User: The target is a MarR family transcriptional regulator from Actinomycetes: MAEAADRDPAPDPDPESHEGPLTIYLVKQLELAIRSFMDEALRPFRLTTFQYTALTVLQHRGRLSSAQLARRSFVRPQTMHEIVRSLEERGLIERAHAPGNRRIMEARLTREGEDLLAACAPTVQKLEDRLLHGMPDKRRSAFRQGLEDGLASLTGRHHG

The starting minibinder is: SIMEILDKLEKKNLKAFQKAFKAAQKAEKSGDKEKFKALKKILLSLIKIDNIIQEAKVKVLAQ

This is the structural model for those sequences.
């Protein structure tokens, strides 16, 4: 579901951007490549990229419901339910009823979950370095800005 | 293992996507509109296949 925009839209793209349709597929190709290499890199830890992302969101945000975690991890709610169950069965997260709302279960990292994220960190950093290999700092900034500009144009809002 | 099979399928799907994308670029440059249209349909199908693979990987790890 899209949120209402809170920022002015970016200027219209250059009318000569005949690569527009292929730009969309290029971004998709990069996303597919990132996820494929991340899944491979995380395999010794028995994690998919989606599971890893869920753990990092909990590490940063603390306690979240499955619905909140799904939104912040950009996965469908049903997929997040499966992820949360899998992570709980491995002892990487634990769940408890939210104070004041017994219908909501909230997840948080266990010590084992924190330790696993720490063990993954060097491996994930190597993939980040590989993705950005050959980009000077200014080009890395421009790359990020282009992605953020595209998201803002499509959603009418800034993702933080 | 099942996860190893899914990883291999994911990599094959990515290679197919890369190949179709390069072909789409060539078709666009040469003005071959029919081939370009067909290749875009192939790219969309490969995205759907990737989604299926990812859902399967999540289920395998959920046990």
């Amino acid at each position: 579901m899209a949120e209402a925009a809170d920022r002015d839209p970016a200027p219209d793209p250059d009318p000569e951007s005949h690569e527009g349709p292929l730009t969309i597929y290029l971004v998709k190709q990069l996303e597919l490549a990132i996820r494929s290499f991340m899944d491979e890199a995380l395999r010794p830890f028995r994690l998919t990229t989606f599971q890893y992302t869920a753990l990092t969101v909990l590490q940063h945000r603390g306690r979240l419901s499955s619905a909140q975690l799904a939104r912040r991890s950009f996965v469908r709610p049903q997929t997040m339910h499966e992820i949360v169950r899998s992570l709980e069965e491995r002892g990487l997260i634990e769940r408890a009823h939210a104070p004041g709302n017994r219908r909501i279960m909230e997840a948080r990292l266990t010590r084992e979950g924190e330790d696993l994220l720490a063990a993954c960190a060097p491996t994930v950093q190597k993939l980040e370095d590989r993705l950005l290999h050959g980009m000077p700092d200014k080009r890395r900034s421009a790359f990020r800005q282009g992605l953020e500009d595209g998201l803002a144009s499509l959603t009418g809002r800034h993702h933080g | 293992s099942i996860m190893e099979i899914l990883d291999k399928l994911e990599k094959k799907n990515l290679k197919a996507f890369q190949k179709a994308f390069k072909a789409a670029q060539k078709a666009e440059k040469s003005g071959d509109k029919e081939k370009f249209k067909a290749l875009k349909k192939i790219l969309l199908s490969l995205i759907k296949i990737d989604n299926i693979i990812q859902e399967a990987k999540v289920k395998v790890l959920a046990q």

What is the site like?

Advisor: It is mostly helical. Hydrophobic target residues L22, Y25, L26 and L32 lead to charged R35, D39, E40 and R43, then to the R46–T48 loop and a patch around F50 and I83. All structures and outcomes here are computed predictions about the interface, not measurements. The starting binder, our first reference, has no reliable placement on the target.

User: Good or bad for binding: F21→N + V58→F + A62→N?

Advisor: Bad, by prediction. Neither this candidate nor the reference docks convincingly, so contacts cannot explain why.

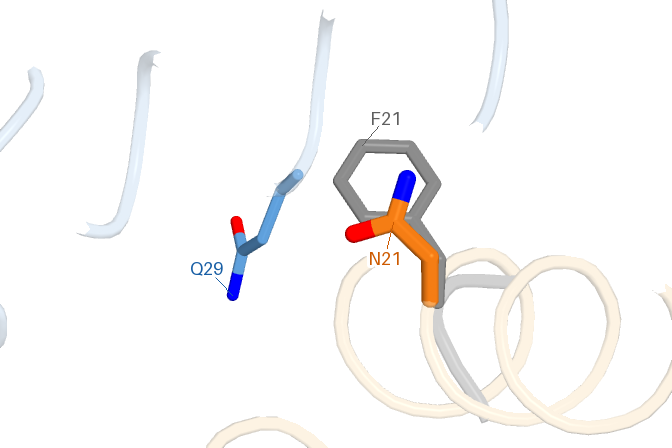
F21→N near target Q29, with the old binder overlaid on the new pose (old side chain gray, new orange, target blue). Dashes in these pictures mark polar contacts in a single prediction; the discussion ignores those that don't recur across predictions.

User: Does E10→Q + D50→A + V58→I do anything to binding at all?

Advisor: Yes, it greatly strengthens predicted binding, and this becomes the reference. A defined pose appears: binder Q10 hydrogen-bonds to target D39, the A50 backbone bonds to target R35, and I58 nestles against target F50, Q51, E82 and I83. Removing acids may ease repulsion near target D39, but no mutation is isolated.

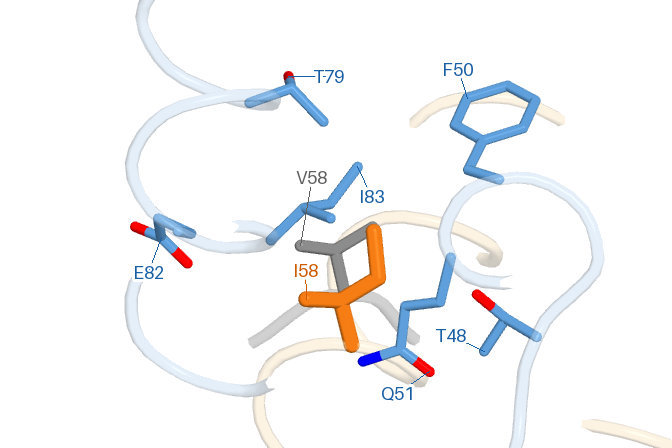
V58→I among target F50, Q51, E82 and I83.

User: Describe the change in predicted affinity from F36→W + I47→V + I58→L.

Advisor: Predicted affinity falls. Binder W36 adds target P21 and Y25, but V47 loses target Y25 and L58 loses target F50 and E82. Binder Q54 also drops its hydrogen bonds to target D39 and F50.

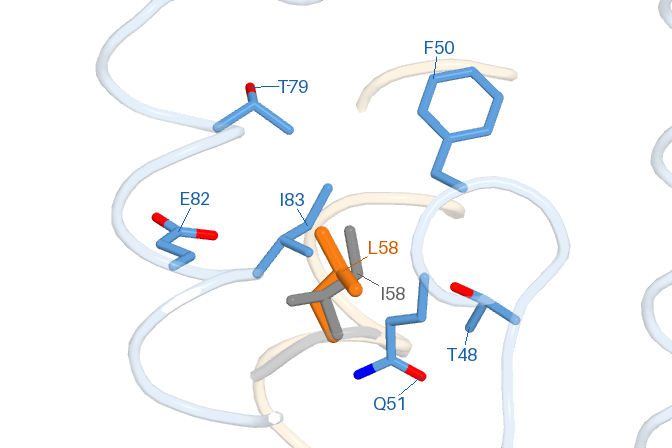
I58→L among target F50, Q51, E82 and I83.

User: I'm thinking about F21→W + Q54→F + L61→G. Worth it?

Advisor: Probably not; predicted binding falls sharply and the pose becomes uncertain. In the reference, binder F21 lies against target L22, Y25 and L26, Q54 supplies hydrogen bonds, and L61 covers target R46 and L47. The larger rings may not fit, and glycine leaves no side chain to pack.

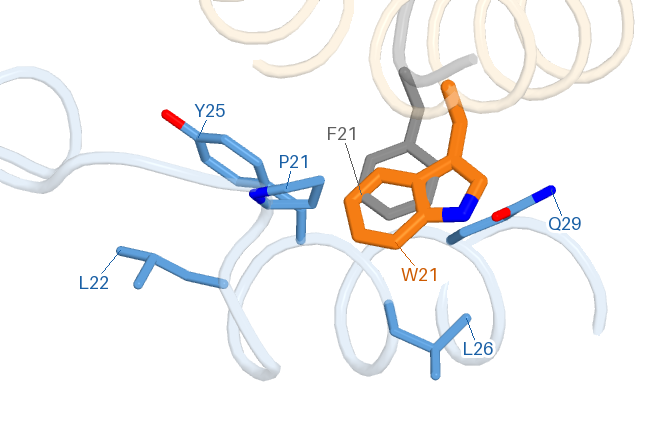
F21→W beside target L22, Y25 and L26.

User: Is E28→Y + Q54→E + L61→Y good or bad for binding?

Advisor: Good, by prediction, making this the reference. Binder Y28 adds target P21 to its L22 contact, and Y61 extends along the target loop to T48. Binder E54 exchanges the old hydrogen bonds for one to the target T49 backbone. Broader aromatic packing may outweigh putting an acid near target D39.

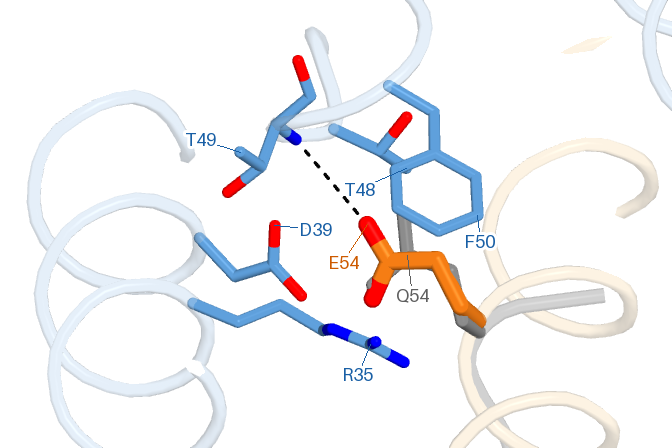
Q54→E beside target R35, D39, T49 and F50.

User: Does M3→E + F17→T + A62→S affect binding at all?

Advisor: Yes, it greatly weakens predicted binding. Binder F17 rests against target K28, Q29 and L32, whereas threonine only grazes that surface, and E3 loosens the contact with target R43. Binder S62 still meets target S86, so the lost packing at 3 and 17 is the likelier cause.

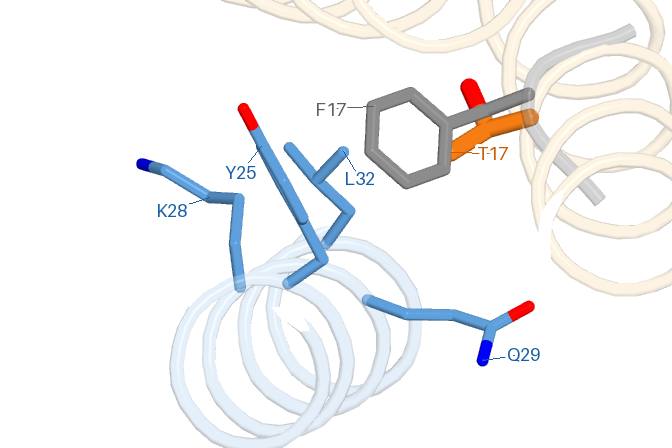
F17→T beside target K28, Q29 and L32.

User: How does predicted affinity change with M3→H + L14→V + Y61→T?

Advisor: It falls steeply. Binder V14 keeps target L32 and A33, but H3 leaves target R43, and T61 seems too short to cover the target loop. Binder Q10 and E54 lose hydrogen bonds too.

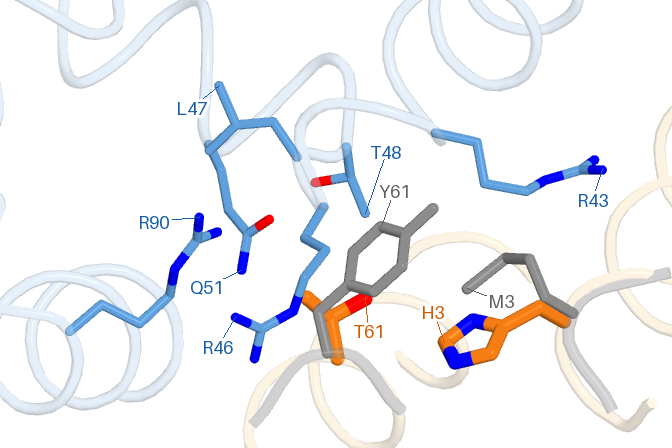
Y61→T and M3→H near target R43, R46, L47 and T48.

User: Is E4→R + Q25→F + A62→S worth making?

Advisor: Not for binding; little change is expected, and the reference stays. Binder R4 replaces a salt bridge to target R43 with a like-charge pairing. New contacts may compensate: binder F25 reaches target E19, S62 hydrogen-bonds to target S86, and E55 pairs with target R76.

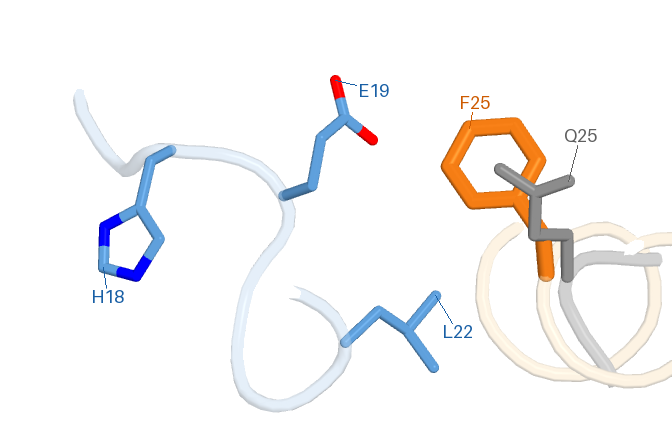
Q25→F near target H18, E19 and L22.

User: Good or bad for binding: Q25→T + I58→V + Q63→H?

Advisor: Neither, by prediction, so it is not carried forward. Binder T25 only skims target L22, while V58 loses target Q51 and E82 but holds T48, F50 and I83. Tolerance of valine suggests that the earlier large gain owes more to E10→Q or D50→A than to V58→I.

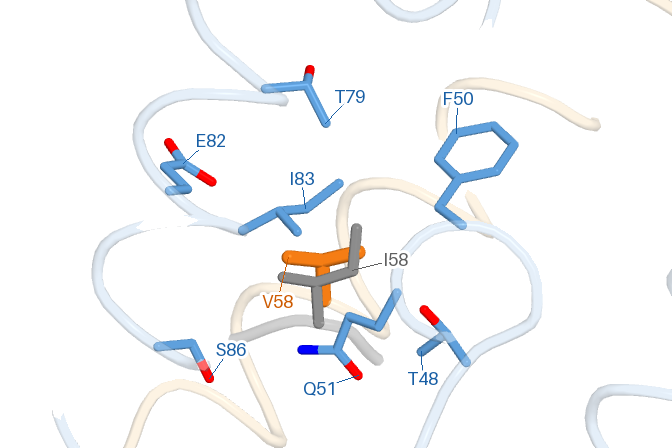
I58→V among target T48, F50 and I83.

User: Does F17→L + E54→F + Y61→R do anything to binding?

Advisor: Yes, predicted binding is far weaker, with no dependable placement. The binder gives up its rings against target L32 and the loop, plus its hydrogen bond to target T49. Arginine at 61 may also repel target R46.

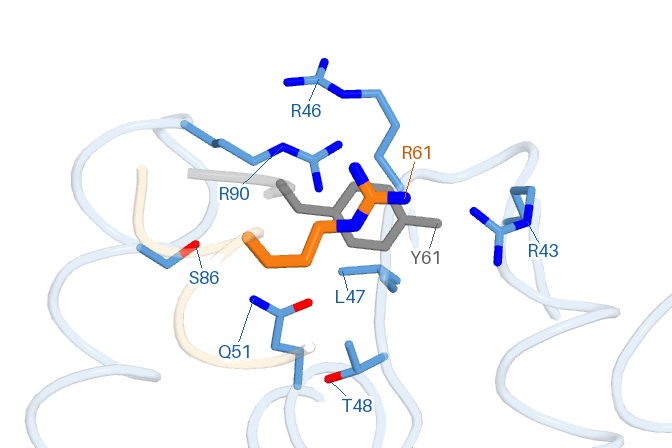
Y61→R near target R43, R46 and T48.

User: What happens to predicted affinity with L43→Y + I58→Q + A62→T?

Advisor: It drops sharply, and the binder has no settled position. The original residues touch target Y25, the F50 patch and S86, respectively. Longer or bulkier replacements might crowd them, but there are no trustworthy new contacts to check.

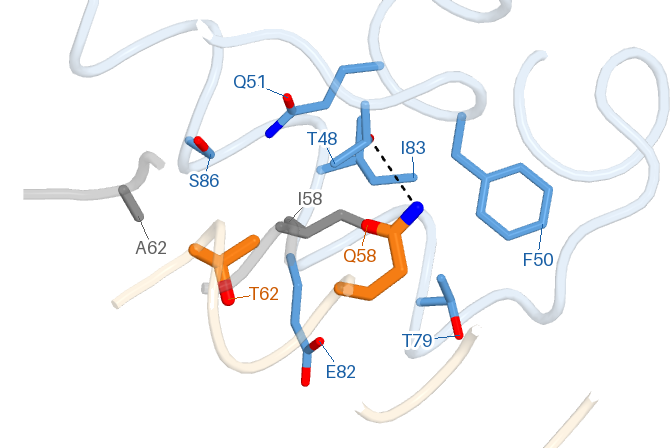
I58→Q and A62→T near target F50, I83 and S86.

User: Would E4→Q + I47→K + K57→G be worth it?

Advisor: Probably not; a large loss is predicted, and docking becomes unreliable. Binder E4 and K57 form salt bridges with target R43 and D39, which their replacements cannot. Lysine at 47 would also put positive charge where isoleucine meets target K28.

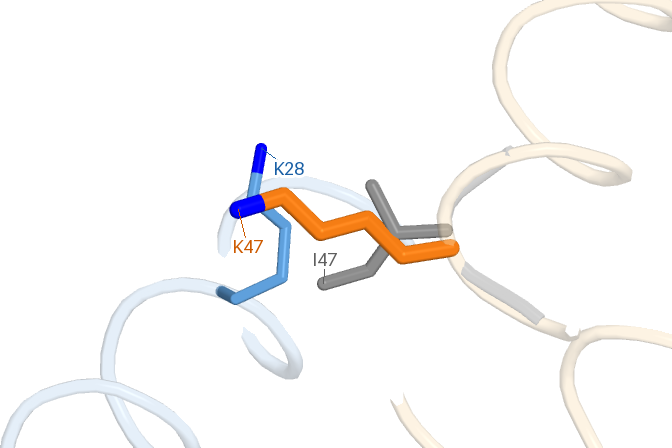
I47→K near target K28, with the candidate overlaid on the reference pose.

User: Good or bad for binding: Q18→N + F21→L + K57→R?

Advisor: Bad, the prediction says. Binder N18 hydrogen-bonds to target Q29, but L21 trades target L22 for Q29, possibly a poorer hydrophobic partner. Binder R57 keeps the salt bridge to target D39 while approaching the target's positive R43.

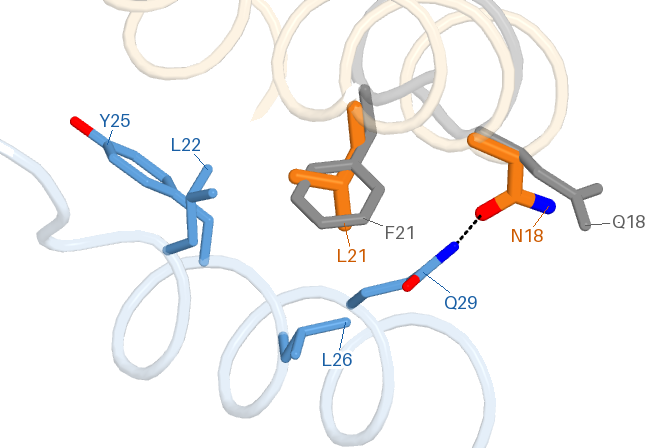
F21→L and Q18→N beside target L22, Y25, L26 and Q29.

User: Does K15→E + F36→Y + N51→D change binding at all?

Advisor: Not really; it is predicted to be neutral, and the reference stands. Binder D51 turns a hydrogen bond with target R35 into a salt bridge, perhaps offset by Y36 withdrawing from target P21 and L22. Binder position 15 makes no lasting contact either way.

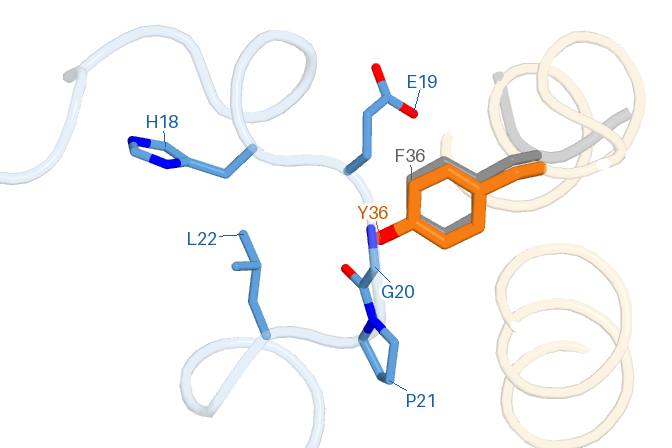
F36→Y near target P21 and L22.

User: Describe the change in predicted affinity from K29→T + L44→R + I58→N.

Advisor: It holds steady, so the reference is unchanged. Binder N58 loses target F50, E82 and I83 but hydrogen-bonds to target T48, and R44 bonds to target Y25. These bonds may make up for the lost packing. Binder T29 gives up only a faint touch on target P15.

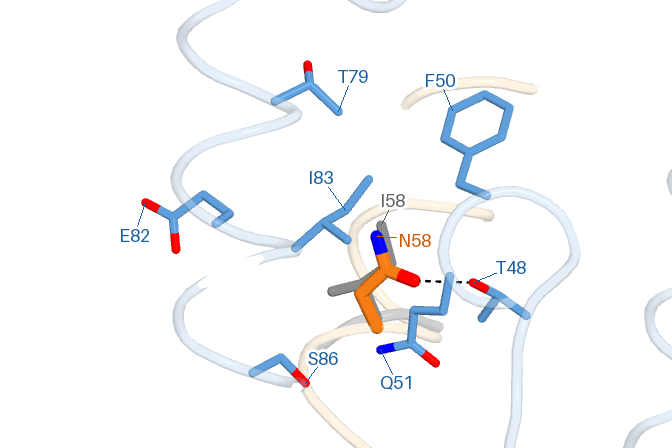
I58→N among target T48, F50, Q51 and I83.

User: I'm considering A50→M + Y61→D + Q63→D. Worth it?

Advisor: Probably not; binding is predicted to fall a long way. Binder M50 reaches target L32, but D61 only brushes target R46 and D63 holds no contact. Negative charge apparently cannot replace the tyrosine's packing, even beside an arginine.

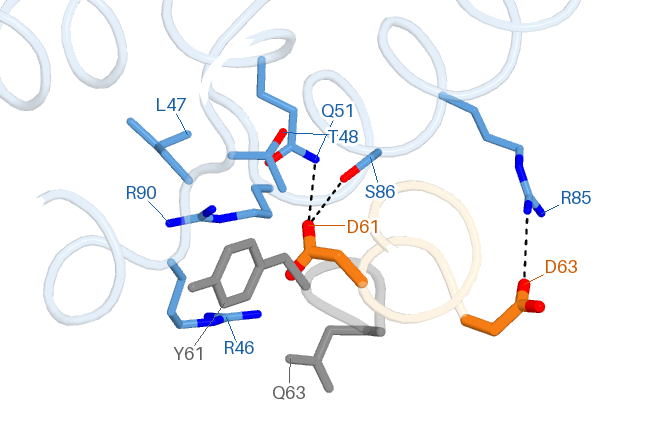
Y61→D and Q63→D near target R46, L47 and T48.

User: Is K29→E + K40→L + A50→M good or bad for binding?

Advisor: Bad, as modelled, though the contacts do not show why. Binder L40 retains target Y25, M50 keeps the backbone bond to target R35 and adds L32, and E29 loses just a glancing contact with target P15.

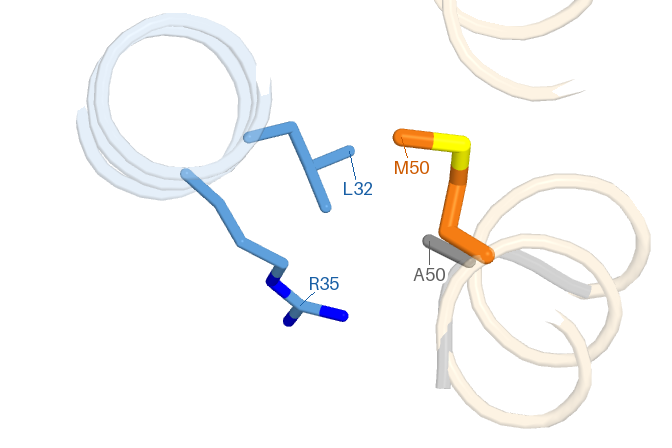
A50→M beside target L32 and R35.

User: Does L14→A + L44→V + Q63→N do anything to binding?

Advisor: Yes, it weakens predicted binding. Binder L14 sits against target L32 and A33, and alanine loses both. That is the likeliest cause, since binder positions 44 and 63 make only marginal contacts in the reference.

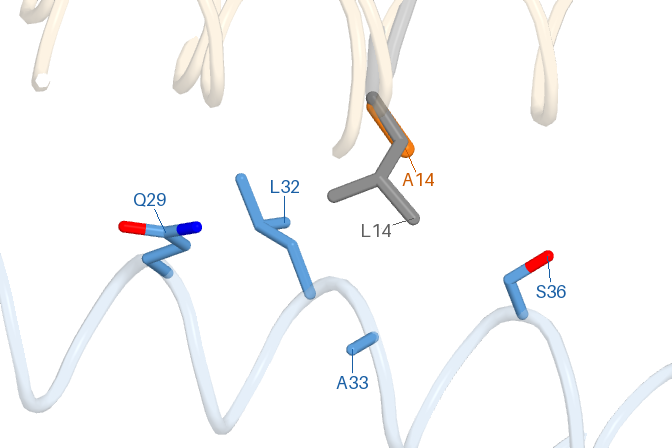
L14→A near target L32 and A33.

User: Which design is best overall?

Advisor: The one carrying E10→Q + D50→A + V58→I and E28→Y + Q54→E + L61→Y. It is predicted to bind far better than the start, with a confidently modelled interface.

Its sequence is: SIMEILDKLQKKNLKAFQKAFKAAQKAYKSGDKEKFKALKKILLSLIKIANIIEEAKIKVYAQ

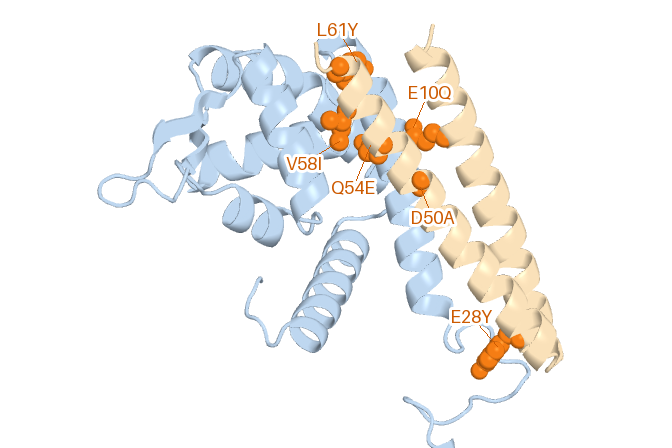
The final complex, with the target pale blue, the binder pale orange and side chains changed from the start as orange spheres.

User: What does this target want from a binder?

Advisor: The predictions favor hydrophobic packing on either side of a polar middle, though grouped mutations leave individual roles inferred. On one side, binder L14, F17, F21, Y28 and F36 cover the target from P21 to A33 with large nonpolar or aromatic side chains. On the other, binder Y61 covers the target's R46–T48 loop and I58 meets its F50 patch. Valine or asparagine at 58 can be tolerated alongside other changes.

In the middle, they favor binder acids E4 and D7 facing target R43, and lysines K11 and K57 facing target E40 and D39. Neutral Q10, small A50 and polar N51 and E54 supply the binder's hydrogen bonds there.

They disfavor candidates that shrink binder residues 14, 17 or 21, put a small or charged residue at 61, or place methionine at 50 or phenylalanine at 54.